Designing a nanobody against a DUF1488 protein

The target is a DUF1488 domain-containing protein from Hyphomicrobiales, and the sequence used here may be one domain of it. The site is a mostly hydrophobic surface where strands, helices and loops meet. The binder is a nanobody, numbered sequentially along its chain. Every structure and binding effect described here is a computed prediction, not a measurement.

Target sequence: MTIQFPNESRYYDAALHAVRFPGHDGAMDAPFFVDEDALKQIQPGTGSDEAGLLDAFDLSREKIHTAAARV

Starting nanobody: QVQLVESGGGSAQPGGSLRLSCAVSGSIPGSFGLGWFRQAPGKQRELVARIDSDTGKTNYADSVKGRFTISRDNGWNTVYLQSNSLKPEDSAVYYCNVKFDLVGGLISRAYWGQGTQVTVSS

Predicted starting complex, target first:
């Protein structure tokens, strides 16, 4: 399965306490999530609030998209 | 795709009980968490209860501890929420949710049911 990430937007999902980002499987967009634990592993020192998680995602977007594309 | 369908919602008196069911169809890869969230009008969706597929550990919101119990069948085809000692503040739309990890836990996918209304009279 090959997922692409042409849409570089992201959104904080309060219910899941995670950063939501869209992936595209050739037909439709589907949501993926990176939670606080994962973001802190990528970016040590990440703040635990909404802004902190979004900042960590933005700094690591390409790494996250690259790893997720192999799903 | 994974599909989740809730049932068992309805009206109850304070102190009453309802049993919610979530029918799970499709394949869930690897480790996952299944659970219940709820959303009252004007409020954010909040976790009520979750059960982990690997460890069987349960996690409950403080507001429902001792009153609500999450369970599942052996095949994870159905997840239940036994809701006892209901209070008016438990009134909400209850959603079933699955979250499963990919790429060693780096990312995850999540699916939601359509929701079932629980109304506890005041």
């Amino acid at each position: 399965m090959t997922i692409q990430f042409p849409n570089e937007s992201r959104y904080y999902d309060a219910a899941l306490h995670a950063v939501r980002f869209p992936g595209h499987d050739g037909a439709m967009d589907a949501p993926f999530f990176v939670d606080e634990d994962a973001l802190k592993q990528i970016q040590p020192g990440t703040g635990s609030d909404e802004a902190g998680l979004l900042d960590a995602f933005d700094l690591s977007r390409e790494k996250i998209h690259t790893a997720a594309a192999r799903v | 795709q994974v599909q989740l369908v809730e049932s068992g919602g309805g009206s109850a008196q304070p102190g009453g009980s309802l049993r919610l069911s979530c029918a799970v169809s499709g394949s869930i890869p690897g480790s996952f968490g299944l659970g219940w969230f709820r959303q009252a009008p004007g409020k954010q969706r909040e976790l009520v209860a979750r059960i982990d597929s690997d460890t069987g550990k349960t996690n409950y919101a403080d507001s429902v501890k001792g009153r609500f119990t999450i369970s599942r069948d052996n095949g994870w085809n159905t997840v239940y929420l036994q809701s006892n000692s209901l209070k008016p503040e438990d009134s909400a739309v209850y959603y079933c949710n699955v979250k499963f990890d990919l790429v060693g836990g780096l990312i995850s996918r999540a699916y939601w049911g359509q929701g079932t209304q629980v109304t506890v009279s005041s």

At the start, the binder's CDR3 loop makes most of the contact. Its Ser108 forms a backbone hydrogen bond with target Phe33, its Lys99 forms a salt bridge with target Asp35, and its Leu102, Val103, Leu106 and Ile107 cover nonpolar residues nearby. Framework residues Phe37, Arg45 and Trp112 meet the target loop carrying Ala15 and Leu16. Each variant is built on the best design so far and compared with it.

The model suggests that Arg109Phe leaves affinity for the target far lower than before. In CDR3, Arg109 donates a hydrogen bond to the backbone of target Pro31 and lies against target Phe32. With phenylalanine there, no reliable complex emerges. A rigid, nonpolar ring may be hard to accommodate beside this stretch of target backbone.

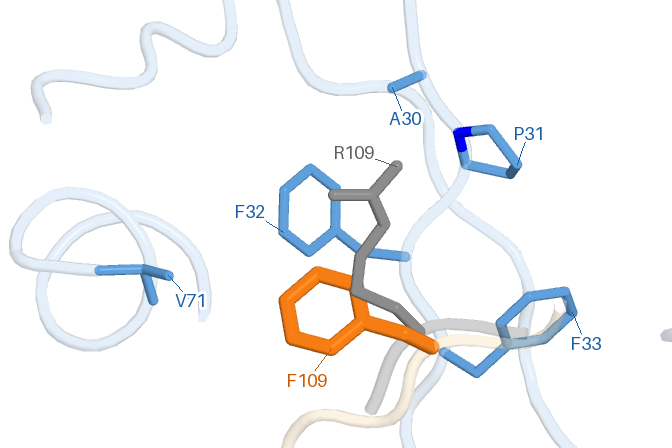
Arg109Phe laid onto the earlier design's pose near target Pro31, Phe32 and Phe33, with the old side chain gray, the new one orange and target residues blue. These views use one predicted model apiece and draw its polar contacts as dashes; the text goes by what most predictions agree on, which may be fewer bonds.

Against the target, Leu106Phe makes for a much worse predicted binder. Leu106 rests against Ile42 on a target helix, and the variant cannot be placed with confidence. Both side chains are hydrophobic, so shape is the likelier issue: a flat ring may fit here less well than a branched aliphatic group.

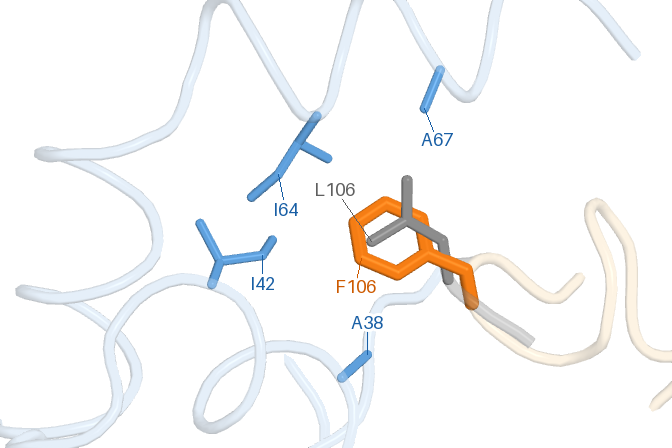
Leu106Phe with target Ala38, Ile42, Ile64 and Ala67.

The computed outcome of Asn97Tyr/Leu102Tyr/Leu106Gln for engagement of the target is a large loss. Asn97 only grazes target Leu16, while the two leucines cover target Val71 and Ile42. The variant has no dependable pose. Putting polar groups at two greasy contacts could be costly, but the replacements cannot be judged separately.

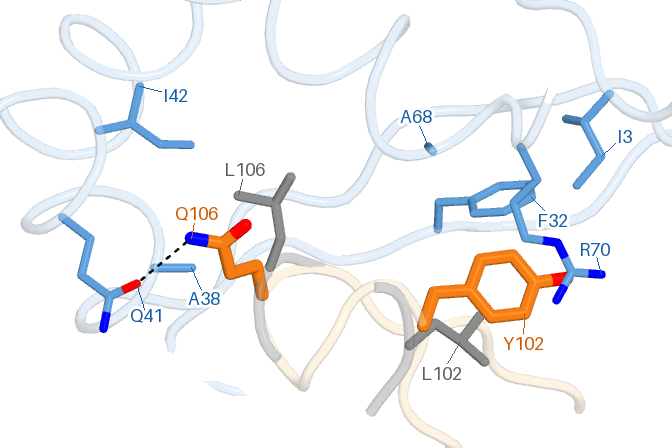
Leu106Gln and Leu102Tyr among target residues including Phe32, Ala38, Ile42 and Ala68.

With Asn97Tyr/Val103Thr/Leu106Ala/Arg109Trp in place, predicted binding falls steeply. The replacements add a hydroxyl beside target Ala67, shorten the side chain that reaches target Ile42, and bring large rings to positions near target Leu16 and Pro31. Any of these might explain why the model finds no convincing arrangement. The starting design remains the best so far.

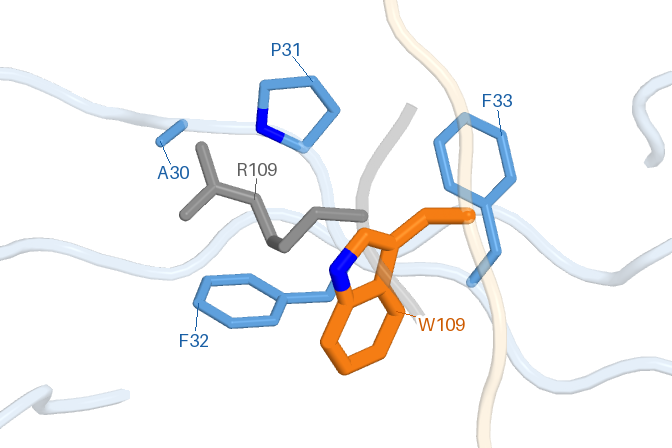
Arg109Trp laid onto the earlier design's pose, with target Ala30, Pro31, Phe32 and Phe33.

The model suggests that Ala110His leaves affinity higher than before. In CDR3, Ala110 touches only target Phe33, whereas histidine keeps that contact and also reaches target Leu16. Binder Trp112 loses its contact with target Ala15, apparently an affordable price. The compact ring probably fills space that a methyl group leaves empty. This variant becomes the best design so far, and His110 is carried forward.

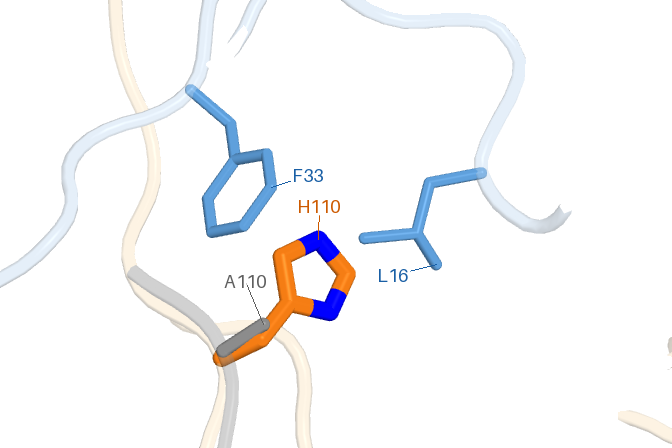
Ala110His with target Leu16 and Phe33.

Lys99Glu/Leu102Phe/Arg109Trp is expected to make a far worse binder against the target. Glutamate puts a negative charge where lysine paired with target Asp35. Rings replace both Leu102, which now lies against target Phe32 and Val71, and Arg109, beside target Pro31. The pose becomes uncertain. Charge repulsion is a plausible cause, though added bulk could matter as much.

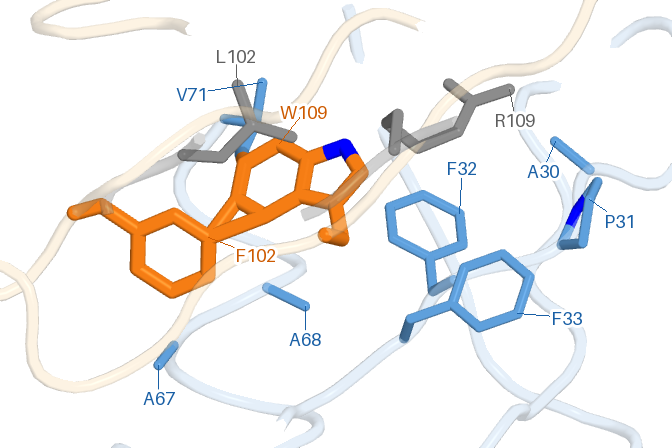
Arg109Trp and Leu102Phe near target Pro31, Phe32, Ala68 and Val71.

For Ser108Gly, the predicted outcome is a large loss of engagement. Ser108 bonds to target Phe33 through its backbone, which glycine could do in principle, yet the model no longer settles on a complex. Glycine allows many more backbone conformations, so it may loosen a segment that needs to lie steadily along the target strand.

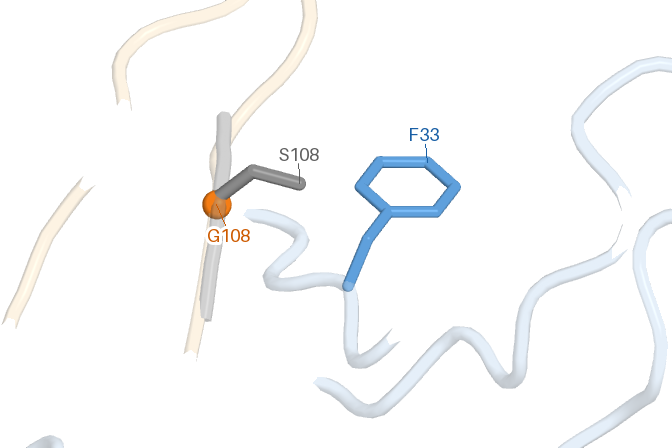
Ser108Gly with target Phe33.

With Ser108Phe in place, modelled binding falls. The backbone hydrogen bond to target Phe33 survives, the new ring lies against target Asp35, and binder Ile107 gains contact with target Ile64. Added contact does not guarantee a better design. One possible cost is that a nonpolar ring shields the aspartate from water without offering it a hydrogen bond.

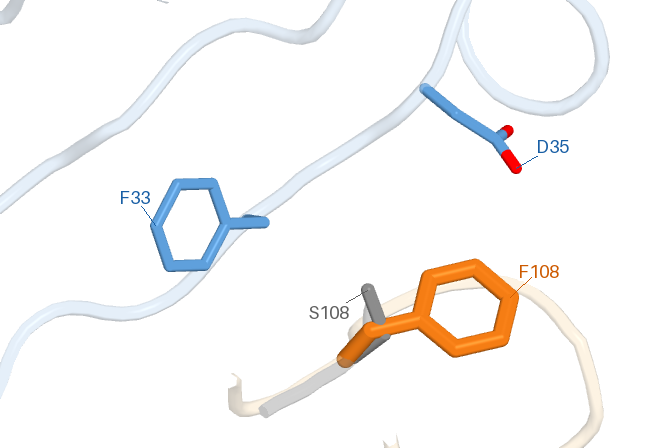
Ser108Phe with target Phe33 and Asp35.

The model suggests that Lys99Leu leaves affinity far below that of the best design so far. Leucine cannot form the salt bridge that lysine makes with target Asp35, and no trustworthy pose remains. Because this replacement is made alone, it is good evidence that the lysine matters, most likely through its charge.

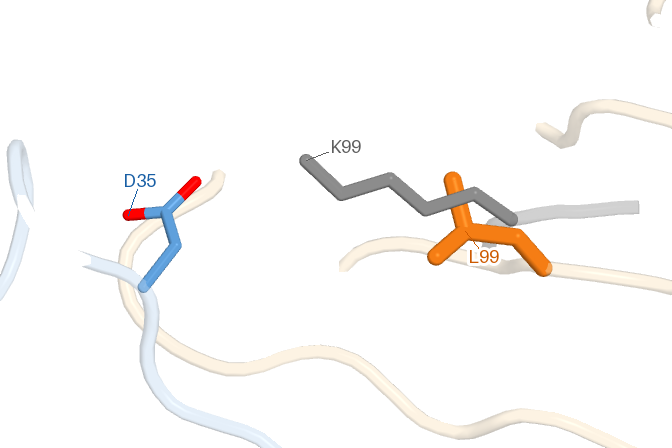
Lys99Leu with target Asp35.

Against the target, Leu102Arg/Leu106Phe/Ser108Ala/Arg109Glu makes for a much poorer binder in the prediction, with no well-defined complex. A charge replaces the leucine covering target Phe32 and Val71, a ring faces target Ile42, position 108 loses its hydroxyl, and the charge beside target Pro31 is reversed. Leu106Phe was already very damaging alone, so little can be learned about the others.

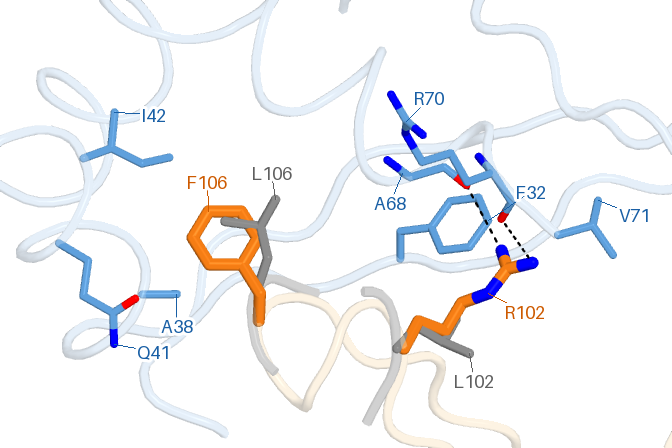
Leu106Phe and Leu102Arg near target Phe32, Ala38, Ile42 and Val71.

The computed outcome of His110Tyr is a loss of engagement. Tyrosine touches target Leu16 and Phe33 just as histidine does, so the contacts do not explain the difference. The longer side chain may simply fit that space less comfortably. His110 stays.

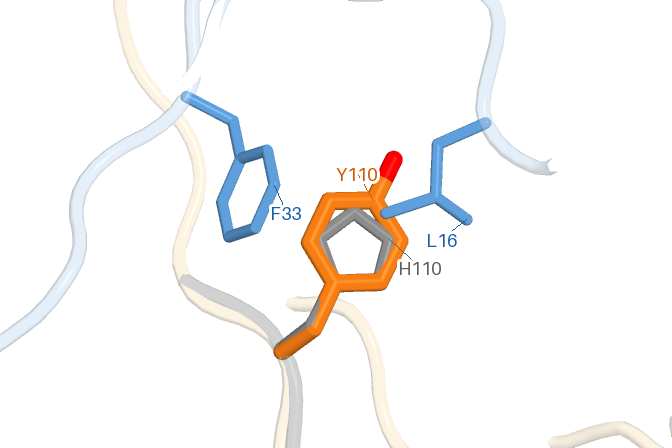
His110Tyr with target Leu16 and Phe33.

With Ser108Asp in place, predicted binding drops sharply. The backbone still bonds to target Phe33, but the new carboxylate sits close to target Asp35, and the salt bridge from binder Lys99 disappears. Repulsion between the acids, together with the lost ion pair, is the likely reason. A replacement can thus disrupt an interaction made by a different residue.

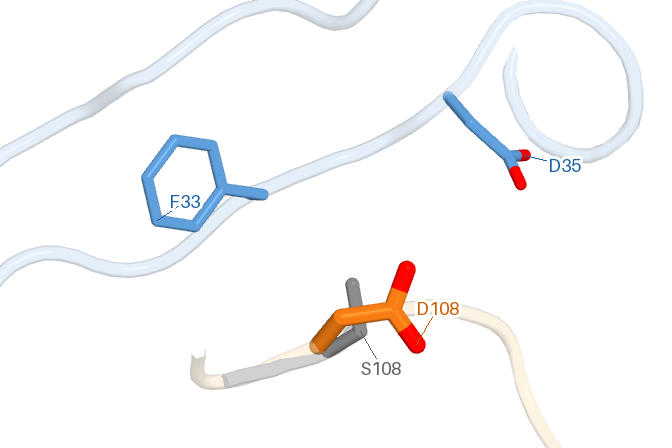
Ser108Asp with target Phe33 and Asp35.

The model suggests that Leu106Tyr leaves affinity lower than before. Leucine meets target Ile42, while tyrosine spreads across target Ala38, Ile42 and Ala67. Binder Ile107 picks up target Val34, but binder Val103 loses target Ala67, as though the ring displaces its neighbour. Both aromatic residues tried here fare worse than leucine, although the contacts leave unclear why phenylalanine fared so much worse on the starting design.

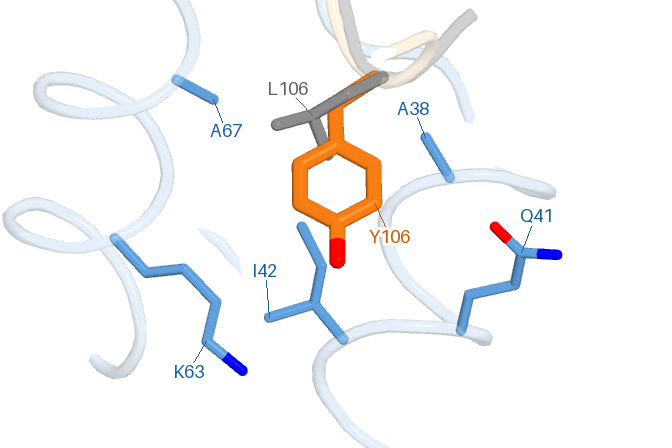
Leu106Tyr with target Ala38, Gln41, Ile42, Lys63 and Ala67.

Lys99Arg/Leu106Ala/Ser108Trp makes for a far worse predicted binder, and its placement on the target is unresolved. Arginine keeps a positive charge for target Asp35 but changes its geometry, alanine withdraws from target Ile42, and tryptophan adds bulk where the backbone pairs with target Phe33. This combination cannot show whether arginine alone could substitute for lysine.

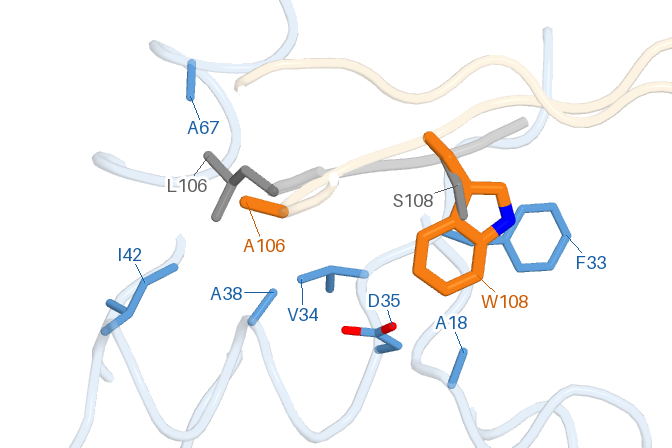
Ser108Trp and Leu106Ala near target Phe33, Asp35, Ala38 and Ile42.

The predicted outcome of Gly33Ser/Leu34Val/Val103Ala/Ile107Val is an improvement in engagement. Binder positions 33 and 34, in CDR1, make no lasting target contact before or after. In CDR3, Ala103 still meets target Ala67, and Val107 keeps target Phe21 and Ala68 while giving up target Phe32. Smaller side chains may let the loop seat more easily, or the CDR1 replacements may act indirectly. None can be credited alone, and all four are carried forward in the best design so far.

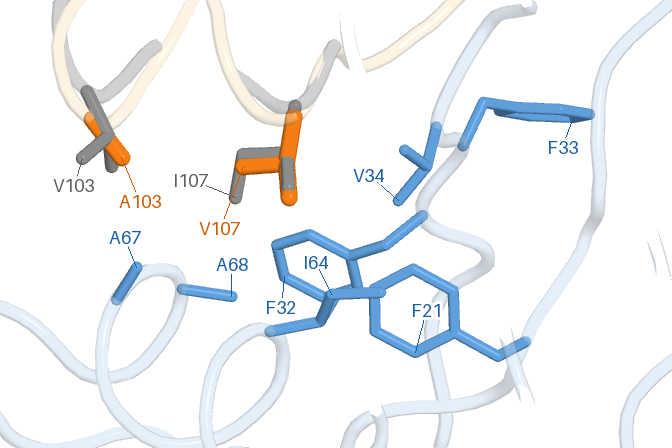
Ile107Val and Val103Ala among target residues including Phe21, Phe32, Ala67 and Ala68.

With Thr58Lys/Phe100Ile/Arg109Ser in place, modelled binding rises. Position 58 in CDR2 and position 100 in CDR3 have no persistent target contact in either design. Ser109 gives up arginine's hydrogen bond to target Pro31 and only brushes that residue and target Phe32. The contacts do not account for the gain, but the bond is evidently dispensable in this setting. That suggests the earlier trouble with phenylalanine came more from its ring than from losing arginine. All three replacements are kept.

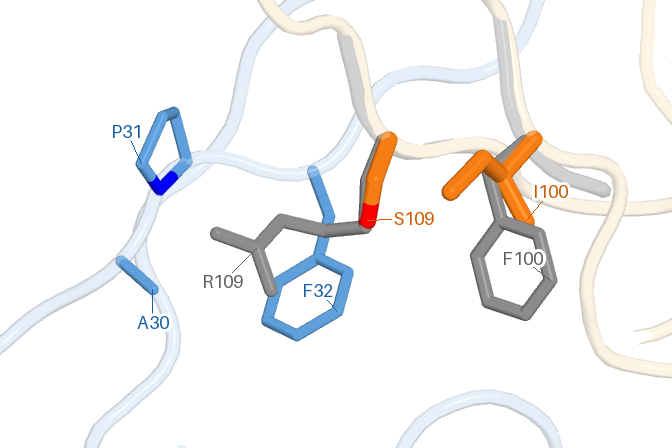
Arg109Ser and Phe100Ile with target Ala30, Pro31 and Phe32.

The model suggests that Ala103Phe/Gly105Val/His110Leu leaves affinity much lower than before. A ring replaces the methyl group against target Ala67, valine replaces a glycine that skims target Ala38, and leucine replaces the histidine lying against target Leu16 and Phe33. No credible pose is found. Crowding against the target helices is possible, as is a poorer fit at position 110, but the effects cannot be separated.

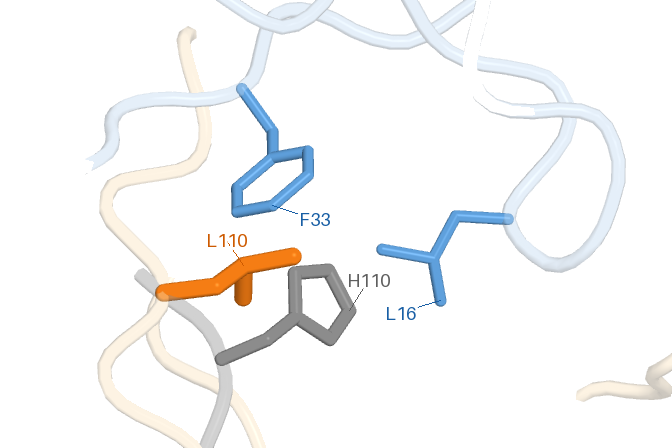
His110Leu with target Leu16 and Phe33.

The best design overall carries Gly33Ser/Leu34Val/Thr58Lys/Phe100Ile/Val103Ala/Ile107Val/Arg109Ser/Ala110His. It is predicted to bind far better than the start, and its interface is modelled with confidence.

Final nanobody: QVQLVESGGGSAQPGGSLRLSCAVSGSIPGSFSVGWFRQAPGKQRELVARIDSDTGKKNYADSVKGRFTISRDNGWNTVYLQSNSLKPEDSAVYYCNVKIDLAGGLVSSHYWGQGTQVTVSS

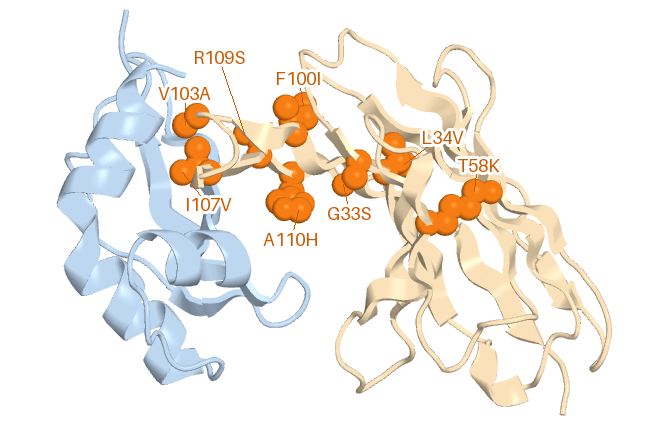
The whole final complex, with the target pale blue, the binder pale orange and side chains that differ from the start as orange spheres.

For this target, the predictions favor a CDR3 that pairs its backbone with target Phe33 and presents lysine at position 99 to target Asp35. Position 108 makes that backbone pairing and does best with serine, which is small, uncharged and less flexible than glycine. At position 110, histidine reaches target Leu16 and Phe33 and is preferred over both alanine and tyrosine.

The hydrophobic surface appears to suit modest aliphatic side chains: binder Leu106 against target Ile42, Leu102 against target Phe32 and Val71, Ala103 against target Ala67, and Val107 against target Phe21 and Ala68. Of these positions, only 106 is tested alone. Position 109 can be small and polar. In the framework, Phe37 and Trp112 cover target Leu16, while Gln44 and Arg45 meet target Ala14 and Ala15, although none of these binder residues is varied.

The predictions argue against removing the positive charge at binder position 99, placing an acid near target Asp35, using glycine at 108, or introducing aromatic rings at 106, 108 or 109. They favor a close fit of fairly small side chains over added bulk.